# Designing a nanobody against a DUF721 protein

The target is a DUF721 domain-containing protein from Thermodesulfobacterium: MFSFKEILKELNLPPEVKKSIIALELAQKNWEKVIHPDFFKKTKPYSFNHGTLVIEVPNHYYLQILSSQALEILERLESFAPSDLKPLFKNLKFIINPSLEKET

The starting nanobody: QVQLQESGGGLVQAGGSLRLSCAVSGITVSDSYMYWYRQAPGKQRELVAIILKTGFQWYADSAKGRFTISRDNTKNTVYLQMDNLKPEDTAVYYCNAQRDKVQYWGQGTQVTVSS

A model of the two together, with the target as the first chain:
């Protein structure tokens, strides 16, 4: 796994863009550990802005289930965050993308 | 010397697709952070997409779901696949490479999306 200190030092970008890159990479690499095995294959991190991770889900059933687990999901995400960026993940938002139903 | 040369721009109708290429010489794309920016007339240049040295891809909200950044390390080339184009995507698109803390710019390629 690449050092997040290197990403922060090397990229000459606004801090919020750097946080978005880091947050999305952390979420993507650890998605199996963040989302329950029954659900992670058809969900994905979509965007990150100002502490809010937007998660794509395939339908309303997934939205209801994952919304009910939002605090646990946030705790798992934050456990991967570098200490000097904490708190990184503050809120979740869910959006429905039906094309995820057909992911192989 | 480091050179970045964009190509693949042009005129396309809304809903259409274009694939931009950025041929790079003088540095290795896999050792660099590679960026696509765009600048519409009268607006500030905005970041569209990044591919990190690891291959991790990041997109600005305006590009998500429609654009795909990629690279071919054997051709030392970076691409931007643009699908479902909209008139608001009309801009000059620039390739940028960052190695260490130095950034290198291409000359840009015009993309025009008609309604």
């Amino acid at each position: 796994m690449f050092s997040f200190k290197e990403i922060l030092k090397e990229l000459n970008l606004p801090p919020e863009v750097k946080k978005s890159i880091i947050a999305l990479e952390l979420a993507q690499k650890n998605w199996e550990k963040v989302i329950h095995p029954d659900f992670f294959k058809k969900t994905k991190p979509y965007s990150f802005n100002h502490g809010t991770l937007v998660i794509e889900v395939p339908n309303h059933y997934y939205l209801q289930i994952l919304s009910s687990q939002a605090l646990e999901i946030l705790e798992r995400l934050e456990s991967f965050a570098p200490s000097d960026l904490k708190p990184l993940f503050k809120n979740l938002k869910f959006i429905i993308n039906p094309s995820l139903e057909k992911e192989t | 010397q480091v050179q970045l040369q964009e190509s693949g721009g042009g005129l396309v109708q809304a809903g259409g697709s274009l694939r931009l290429s950025c041929a790079v010489s003088g540095i290795t794309v896999s050792d660099s952070y590679m960026y696509w920016y765009r600048q519409a007339p009268g607006k500030q240049r905005e970041l569209v997409a990044i591919i990190l040295k690891t291959g991790f891809q990041w997109y600005a909200d305006s590009a998500k779901g429609r654009f795909t950044i990629s690279r071919d390390n054997t051709k030392n080339t970076v691409y931007l696949q643009m699908d479902n184009l909209k008139p608001e995507d009309t801009a000059v698109y620039y390739c940028n490479a960052q190695r260490d803390k130095v950034q290198y710019w291409g000359q840009g390629t015009q993309v025009t999306v008609s309604s």

The nanobody begins against the target's helical V17–Q28 stretch, also reaching F2, E10, L11, L13 and the strand residues Y46 and S47. Every structure and binding outcome here is computed rather than measured. Numbering runs sequentially along each chain, with no antibody scheme. Swaps are always in the binder, each set made on the current lead, initially the starting sequence.

1. In CDR1, Y33 touches target E10 and L11, and Y35 touches L13. In CDR2, T54 meets target F2, and W58 covers V17, S20 and I21. Does binding drop with Y33F/Y35A/T54G/W58Q? Yes, predicted binding falls sharply, and no reliable pose emerges. Stripping away so much side chain probably costs packing.

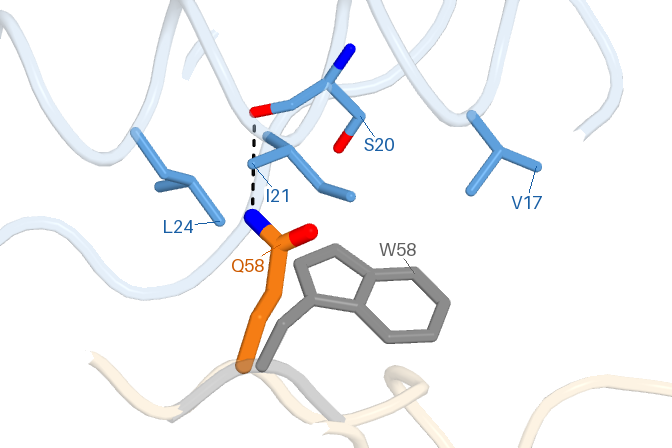
W58Q beside target V17, S20, I21 and L24, with old side chains gray, new ones orange and target residues blue. Throughout, dashed lines are the polar contacts of just the one model drawn; the discussion ignores those that don't recur across predictions.

2. Binder Y35 rests on target L13, K53 forms a salt bridge with E10, and F56 lies on L24, E25 and Q28. Should Y35S/K53Y/F56Y be avoided? Yes, modelled binding is far weaker. Both new tyrosines find partners, but S35 finds none and the salt bridge disappears, losses that may outweigh the gains.

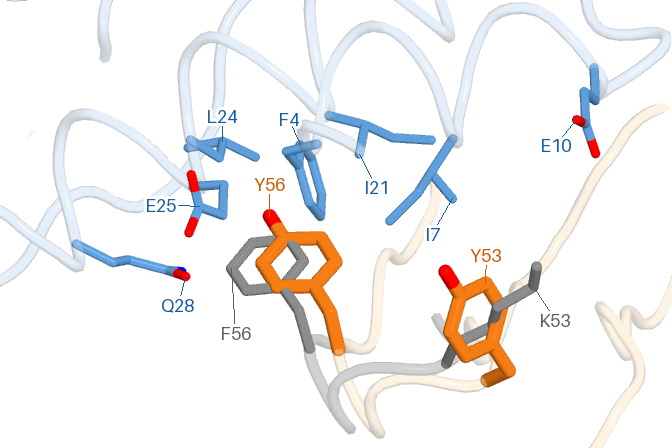
F56Y and K53Y with target F4, I7, E10 and E25.

3. Binder L52 only grazes target I21 and E25, while Y33, Y35 and W58 hold their starting contacts. Does Y33T/Y35M/L52I/W58S make the association less stable? Yes, the predicted complex is weaker. I52 reaches target F4, but S58 hardly meets I21, and K53 loses its salt bridge. Serine is probably too small to replace the indole ring.

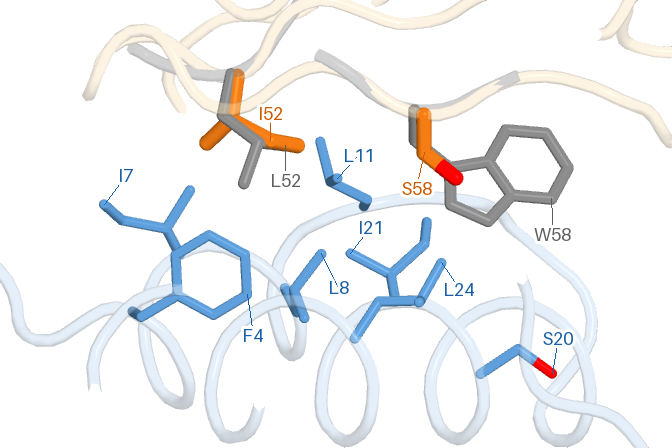
W58S and L52I with target F4, S20 and I21.

4. Binder Y33 hydrogen-bonds to target E10, L52 is loosely engaged, and CDR3's D100 and K101 brush E10 and K9. Does binding drop with Y33E/L52R/D100N/K101Q? No, predicted binding climbs, and this becomes the current lead. R52 forms a salt bridge with target E25, bonds to the S3 backbone and packs against F4 and I7. E33 meets target E6, to which the N100 and Q101 backbones hydrogen-bond. This network plausibly outweighs K53's lost salt bridge, though no swap is isolated.

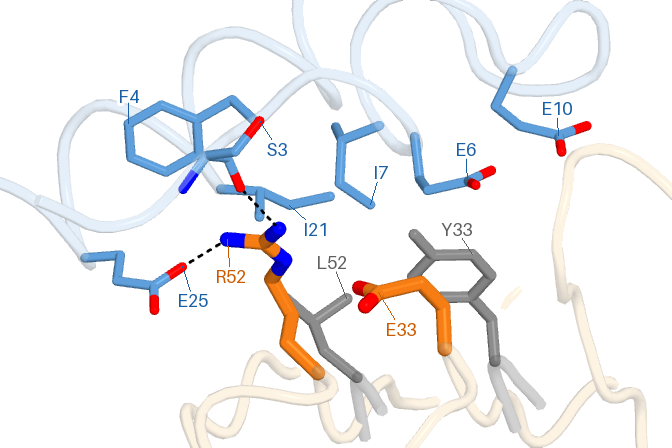
L52R and Y33E with target S3, F4, E6, I7 and E25.

5. Binder Q103 hydrogen-bonds to target E10, while Y35 skims I7, E10 and L13, and R99 skims E6. Should Y35M/R99Q/Q103L be avoided? Yes, computed binding drops. M35 gains target L11, but leucine cannot make Q103's bond, and binder R52 and Q98 lose bonds too. The thinner polar network is a likely cause.

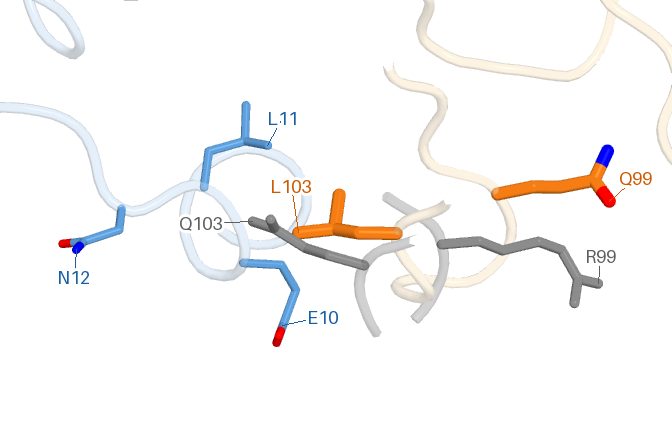
Q103L and R99Q with target E10, L11 and N12.

6. Binder E33 touches target E6, Y35 makes glancing contact, and F56 and W58 cover the V17–Q28 stretch. Does E33L/Y35L/F56Q/W58Q destabilize the association? Yes, heavily in the prediction, which settles on no dependable pose. Glutamines probably substitute poorly for rings on this largely nonpolar surface.

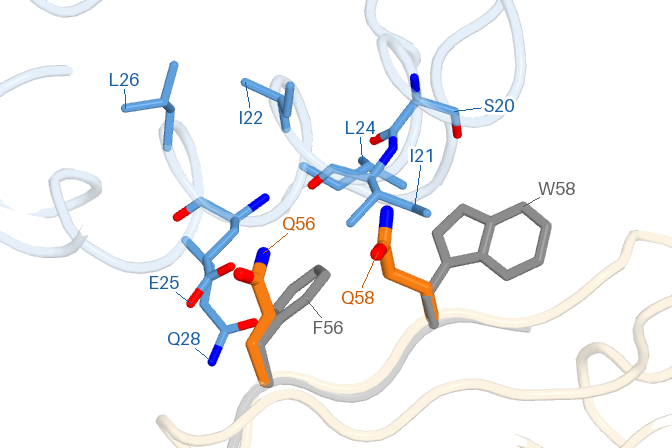
W58Q and F56Q overlaid on the lead's pose, near target S20, I21, L24 and Q28.

7. Binder I50 sits on target I21, Q98 hydrogen-bonds to E6 and E10, and Q101 touches E6 and K9. Does binding drop with I50V/Q98P/Q101R? Yes, it is expected to drop steeply, with no convincing pose. Valine has less reach, and proline gives up glutamine's bonds; either could matter.

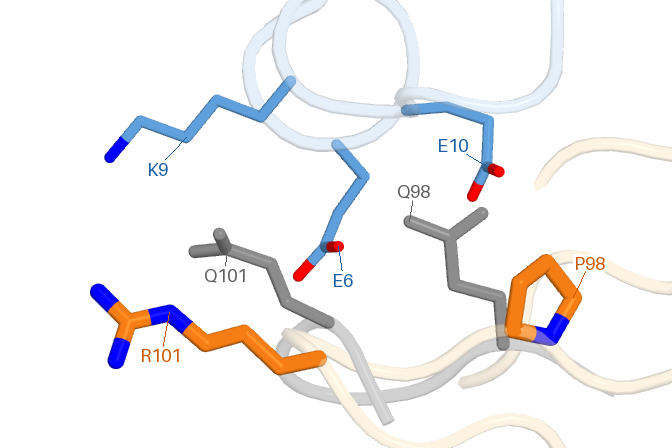
Q98P and Q101R overlaid on the lead's pose, near target E6, K9 and E10.

8. Binder R52 pairs with target E25, W58 hydrogen-bonds to S20, and N100 and Q101 bond to E6. Should R52L/W58Y/N100G/Q101R be avoided? Yes, predicted binding is much poorer. The pose shifts, and R101 gains a salt bridge with target E10. That apparently cannot offset losing the bonds to S3, E6, S20 and E25.

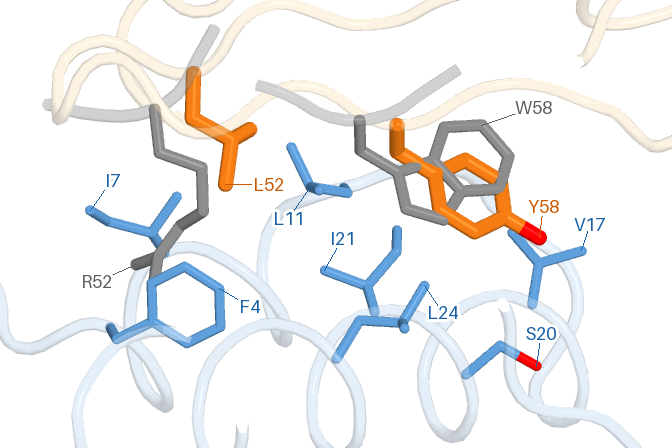
W58Y and R52L with target F4, V17, S20, I21 and L24.

9. Binder I50 and W58 share target I21, and R52 spans S3, F4, I7 and E25. Does I50A/R52I/W58Q loosen the association? Yes, the modelled loss is large, and the binder cannot be placed reliably. Shrinking both partners of I21 may leave it poorly covered.

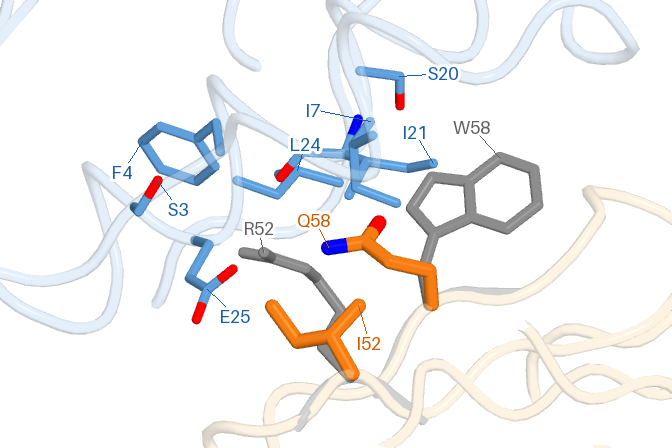
W58Q and R52I overlaid on the lead's pose, near target F4, S20, I21 and E25.

10. Binder Y35 is only lightly engaged, R52 holds its salt bridge with target E25, and Q98 bonds to E6 and E10. Does binding drop with Y35F/R52N/Q98I? No, predicted binding rises, making this the current lead. In a shifted pose, F35 packs against target L11, I98 against I7 and L11, and N52 against F4. Binder E33 and I50 also reach F4. Burying these nonpolar residues seems to repay the lost polar bonds, though the credit belongs to the set.

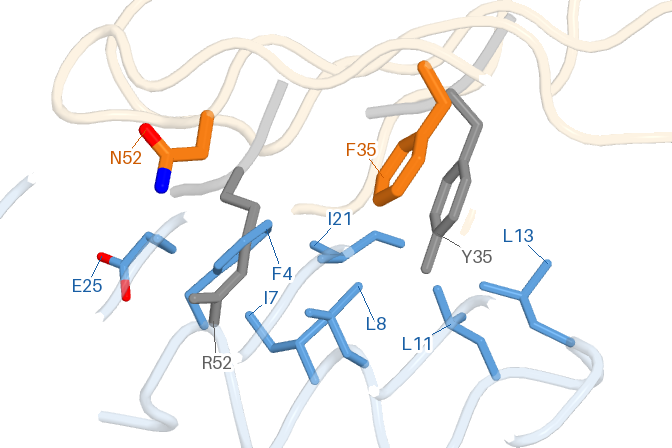
R52N and Y35F with target F4, I7, L11 and E25.

11. Binder E33 touches target F4 and I7, F35 and I98 share L11, and W58 still bonds to S20. Should E33D/F35P/W58F/I98L be avoided? Yes, computed binding falls a long way. Much packing survives, but F58 lacks the ring NH to bond with target S20, and binder I50 and D61 lose I21 and N49. Small losses may be adding up.

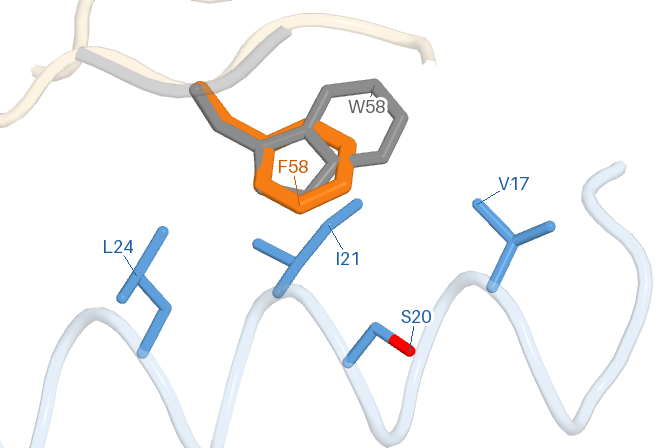
W58F with target V17, S20, I21 and L24.

12. Binder E33, I50 and F56 surround target F4, and F35 rests on L11. Does E33L/F35W/I50A/F56W make the complex less stable? Yes, much less by prediction, with no trustworthy pose. The tryptophans may crowd the interface while alanine leaves a gap.

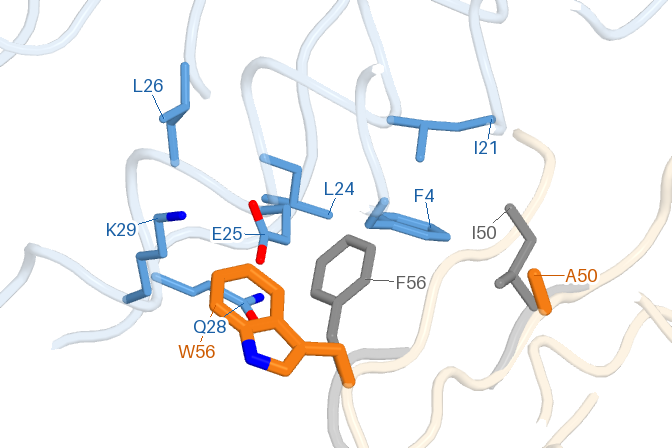
F56W and I50A overlaid on the lead's pose, near target F4, I21, L24 and Q28.

13. Binder N52 touches target F4, K53 brushes M1, and F56 stretches from F4 across I21, L24, E25 and Q28. Does binding drop with N52Y/K53L/F56M? Yes, modelled binding plunges. The nanobody docks differently, with Y52 on target S20, I21 and L24, L53 on Q28, and M56 on Y46 and S47. The new side chains presumably fit the earlier arrangement badly.

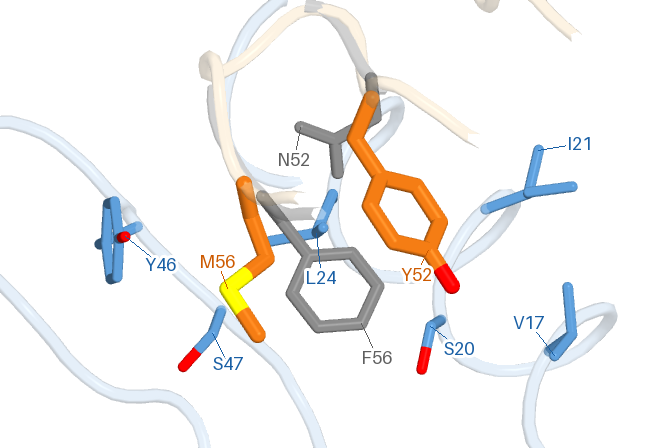
F56M and N52Y near target S20, I21, Y46 and S47, with the old binder overlaid on the new pose.

14. Binder F35 contacts target L11, I50 bridges F4 and I21, Q57 grazes L24, and W58 covers V17, S20 and I21. Should F35I/I50M/Q57I/W58D be avoided? Yes, predicted binding suffers badly, and the pose is uncertain. A small, charged aspartate likely suits the valine and isoleucine surface poorly.

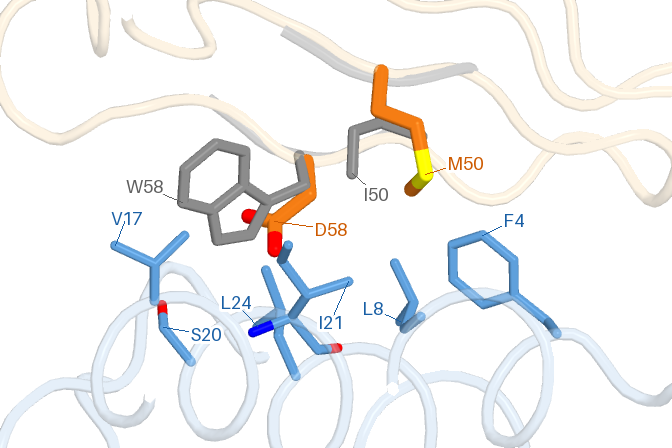
W58D and I50M overlaid on the lead's pose, near target F4, V17, S20 and I21.

15. Binder N52 and F56 both meet target F4, and I98 covers I7 and L11. Does N52H/F56L/I98P weaken the association? Yes, considerably in the model. H52 keeps F4, but L56 retains only Q28 and P98 only I7. The shrunken nonpolar contact is the probable reason.

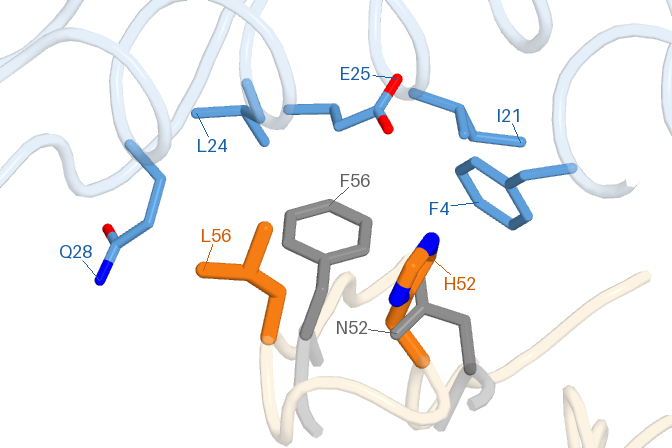
F56L and N52H with target F4, I21, L24 and Q28.

16. Binder F35, N52 and Q101 touch target L11, F4 and F2 respectively, while R99 has no lasting partner. Does binding drop with F35Y/N52L/R99Y/Q101G? Yes, the expected drop is large. Y35 and L52 keep those contacts, and Y99 stays unengaged. However, G101 nearly loses target F2, and binder E33 and I50 come off F4, suggesting a looser grip on the target's N-terminal end.

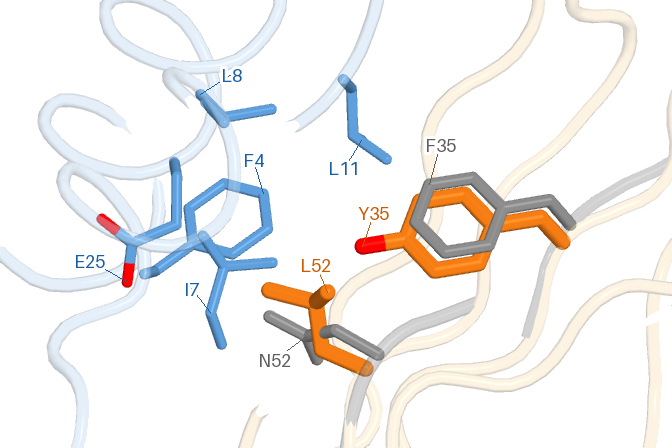
F35Y and N52L with target F4, I7 and L11.

17. Binder E33 and N52 share target F4, E33 also meets I7, and Q57 skims L24. Should E33Y/N52L/Q57I be avoided? Yes, predicted binding is far lower. The pose changes: Y33 moves to target I21 and E25, L52 scarcely reaches I21, and I57 has no stable contact. Leaving F4 may be the cost.

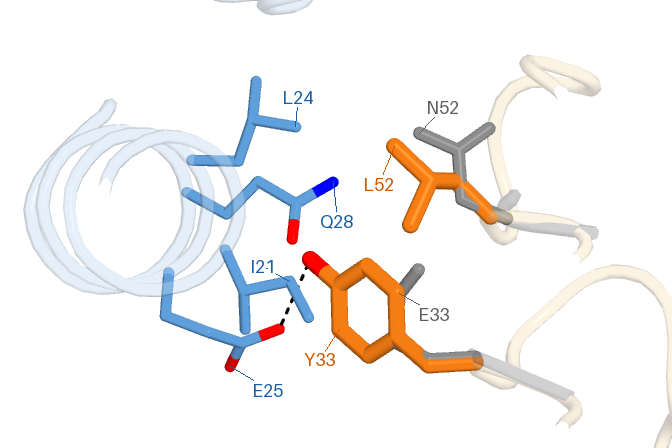
E33Y and N52L near target I21, L24, E25 and Q28, with the old binder overlaid on the new pose.

18. Binder F35 lies on target L11, while I50, N52 and F56 cluster around F4. Does F35W/I50T/N52L/F56Y make the association less stable? Yes, the computed loss is severe, and no credible pose remains. Added bulk or hydroxyls near nonpolar residues could be responsible, but there are no contacts to confirm it.

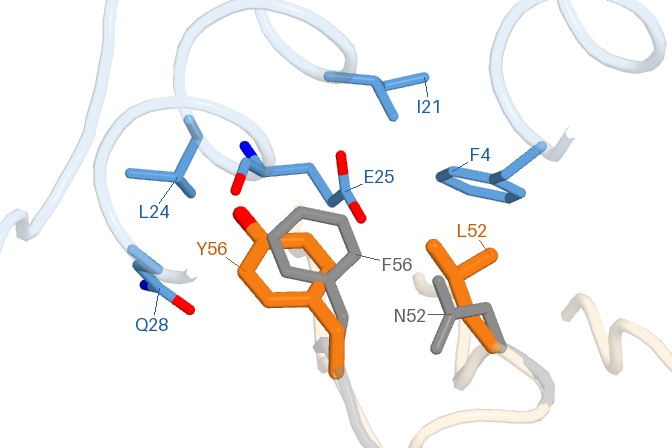
F56Y and N52L overlaid on the lead's pose, near target F4, I21, L24 and E25.

The best design overall is design 10, carrying Y33E/Y35F/L52N/Q98I/D100N/K101Q relative to the start. It is predicted to bind far better than the starting nanobody, with a confidently modelled interface.

Its sequence: QVQLQESGGGLVQAGGSLRLSCAVSGITVSDSEMFWYRQAPGKQRELVAIINKTGFQWYADSAKGRFTISRDNTKNTVYLQMDNLKPEDTAVYYCNAIRNQVQYWGQGTQVTVSS

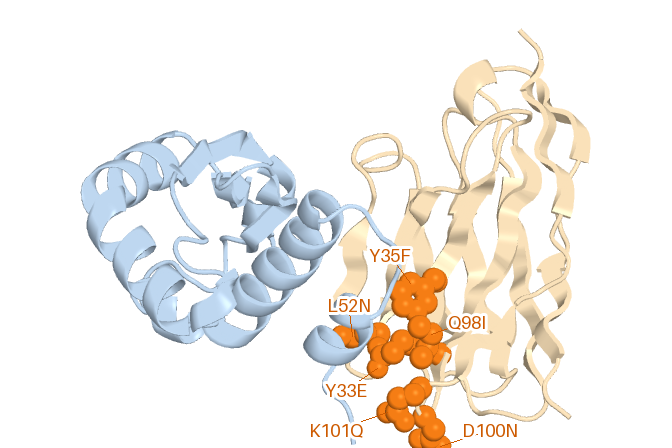
The final complex, with the target pale blue, the binder pale orange and side chains that differ from the start as orange spheres.

So what does this target want? The predictions favor close packing over its nonpolar helical residues. In CDR2, that means an aromatic F56 spanning target F4 and I21–Q28, a branched I50 between F4 and I21, and W58, whose large ring packs on V17 and I21 and hydrogen-bonds to S20. Nonpolar F35 and I98 cover target L11, with I98 also reaching I7.

Beside target F4, the predictions favor polar side chains that can also pack: glutamate at binder position 33, and asparagine at 52 (arginine in the earlier pose). At the edges, binder Q101 meets target F2, while framework L47 touches L13, D61 bonds to N49, and K64 holds the Y46–S47 strand.

The predictions argue against replacing binder I50, F56 or W58, even conservatively, and against proline at 98 or a return to leucine at 52. Every design with such a swap fares worse, though each carries other swaps too, so these are patterns rather than isolated effects.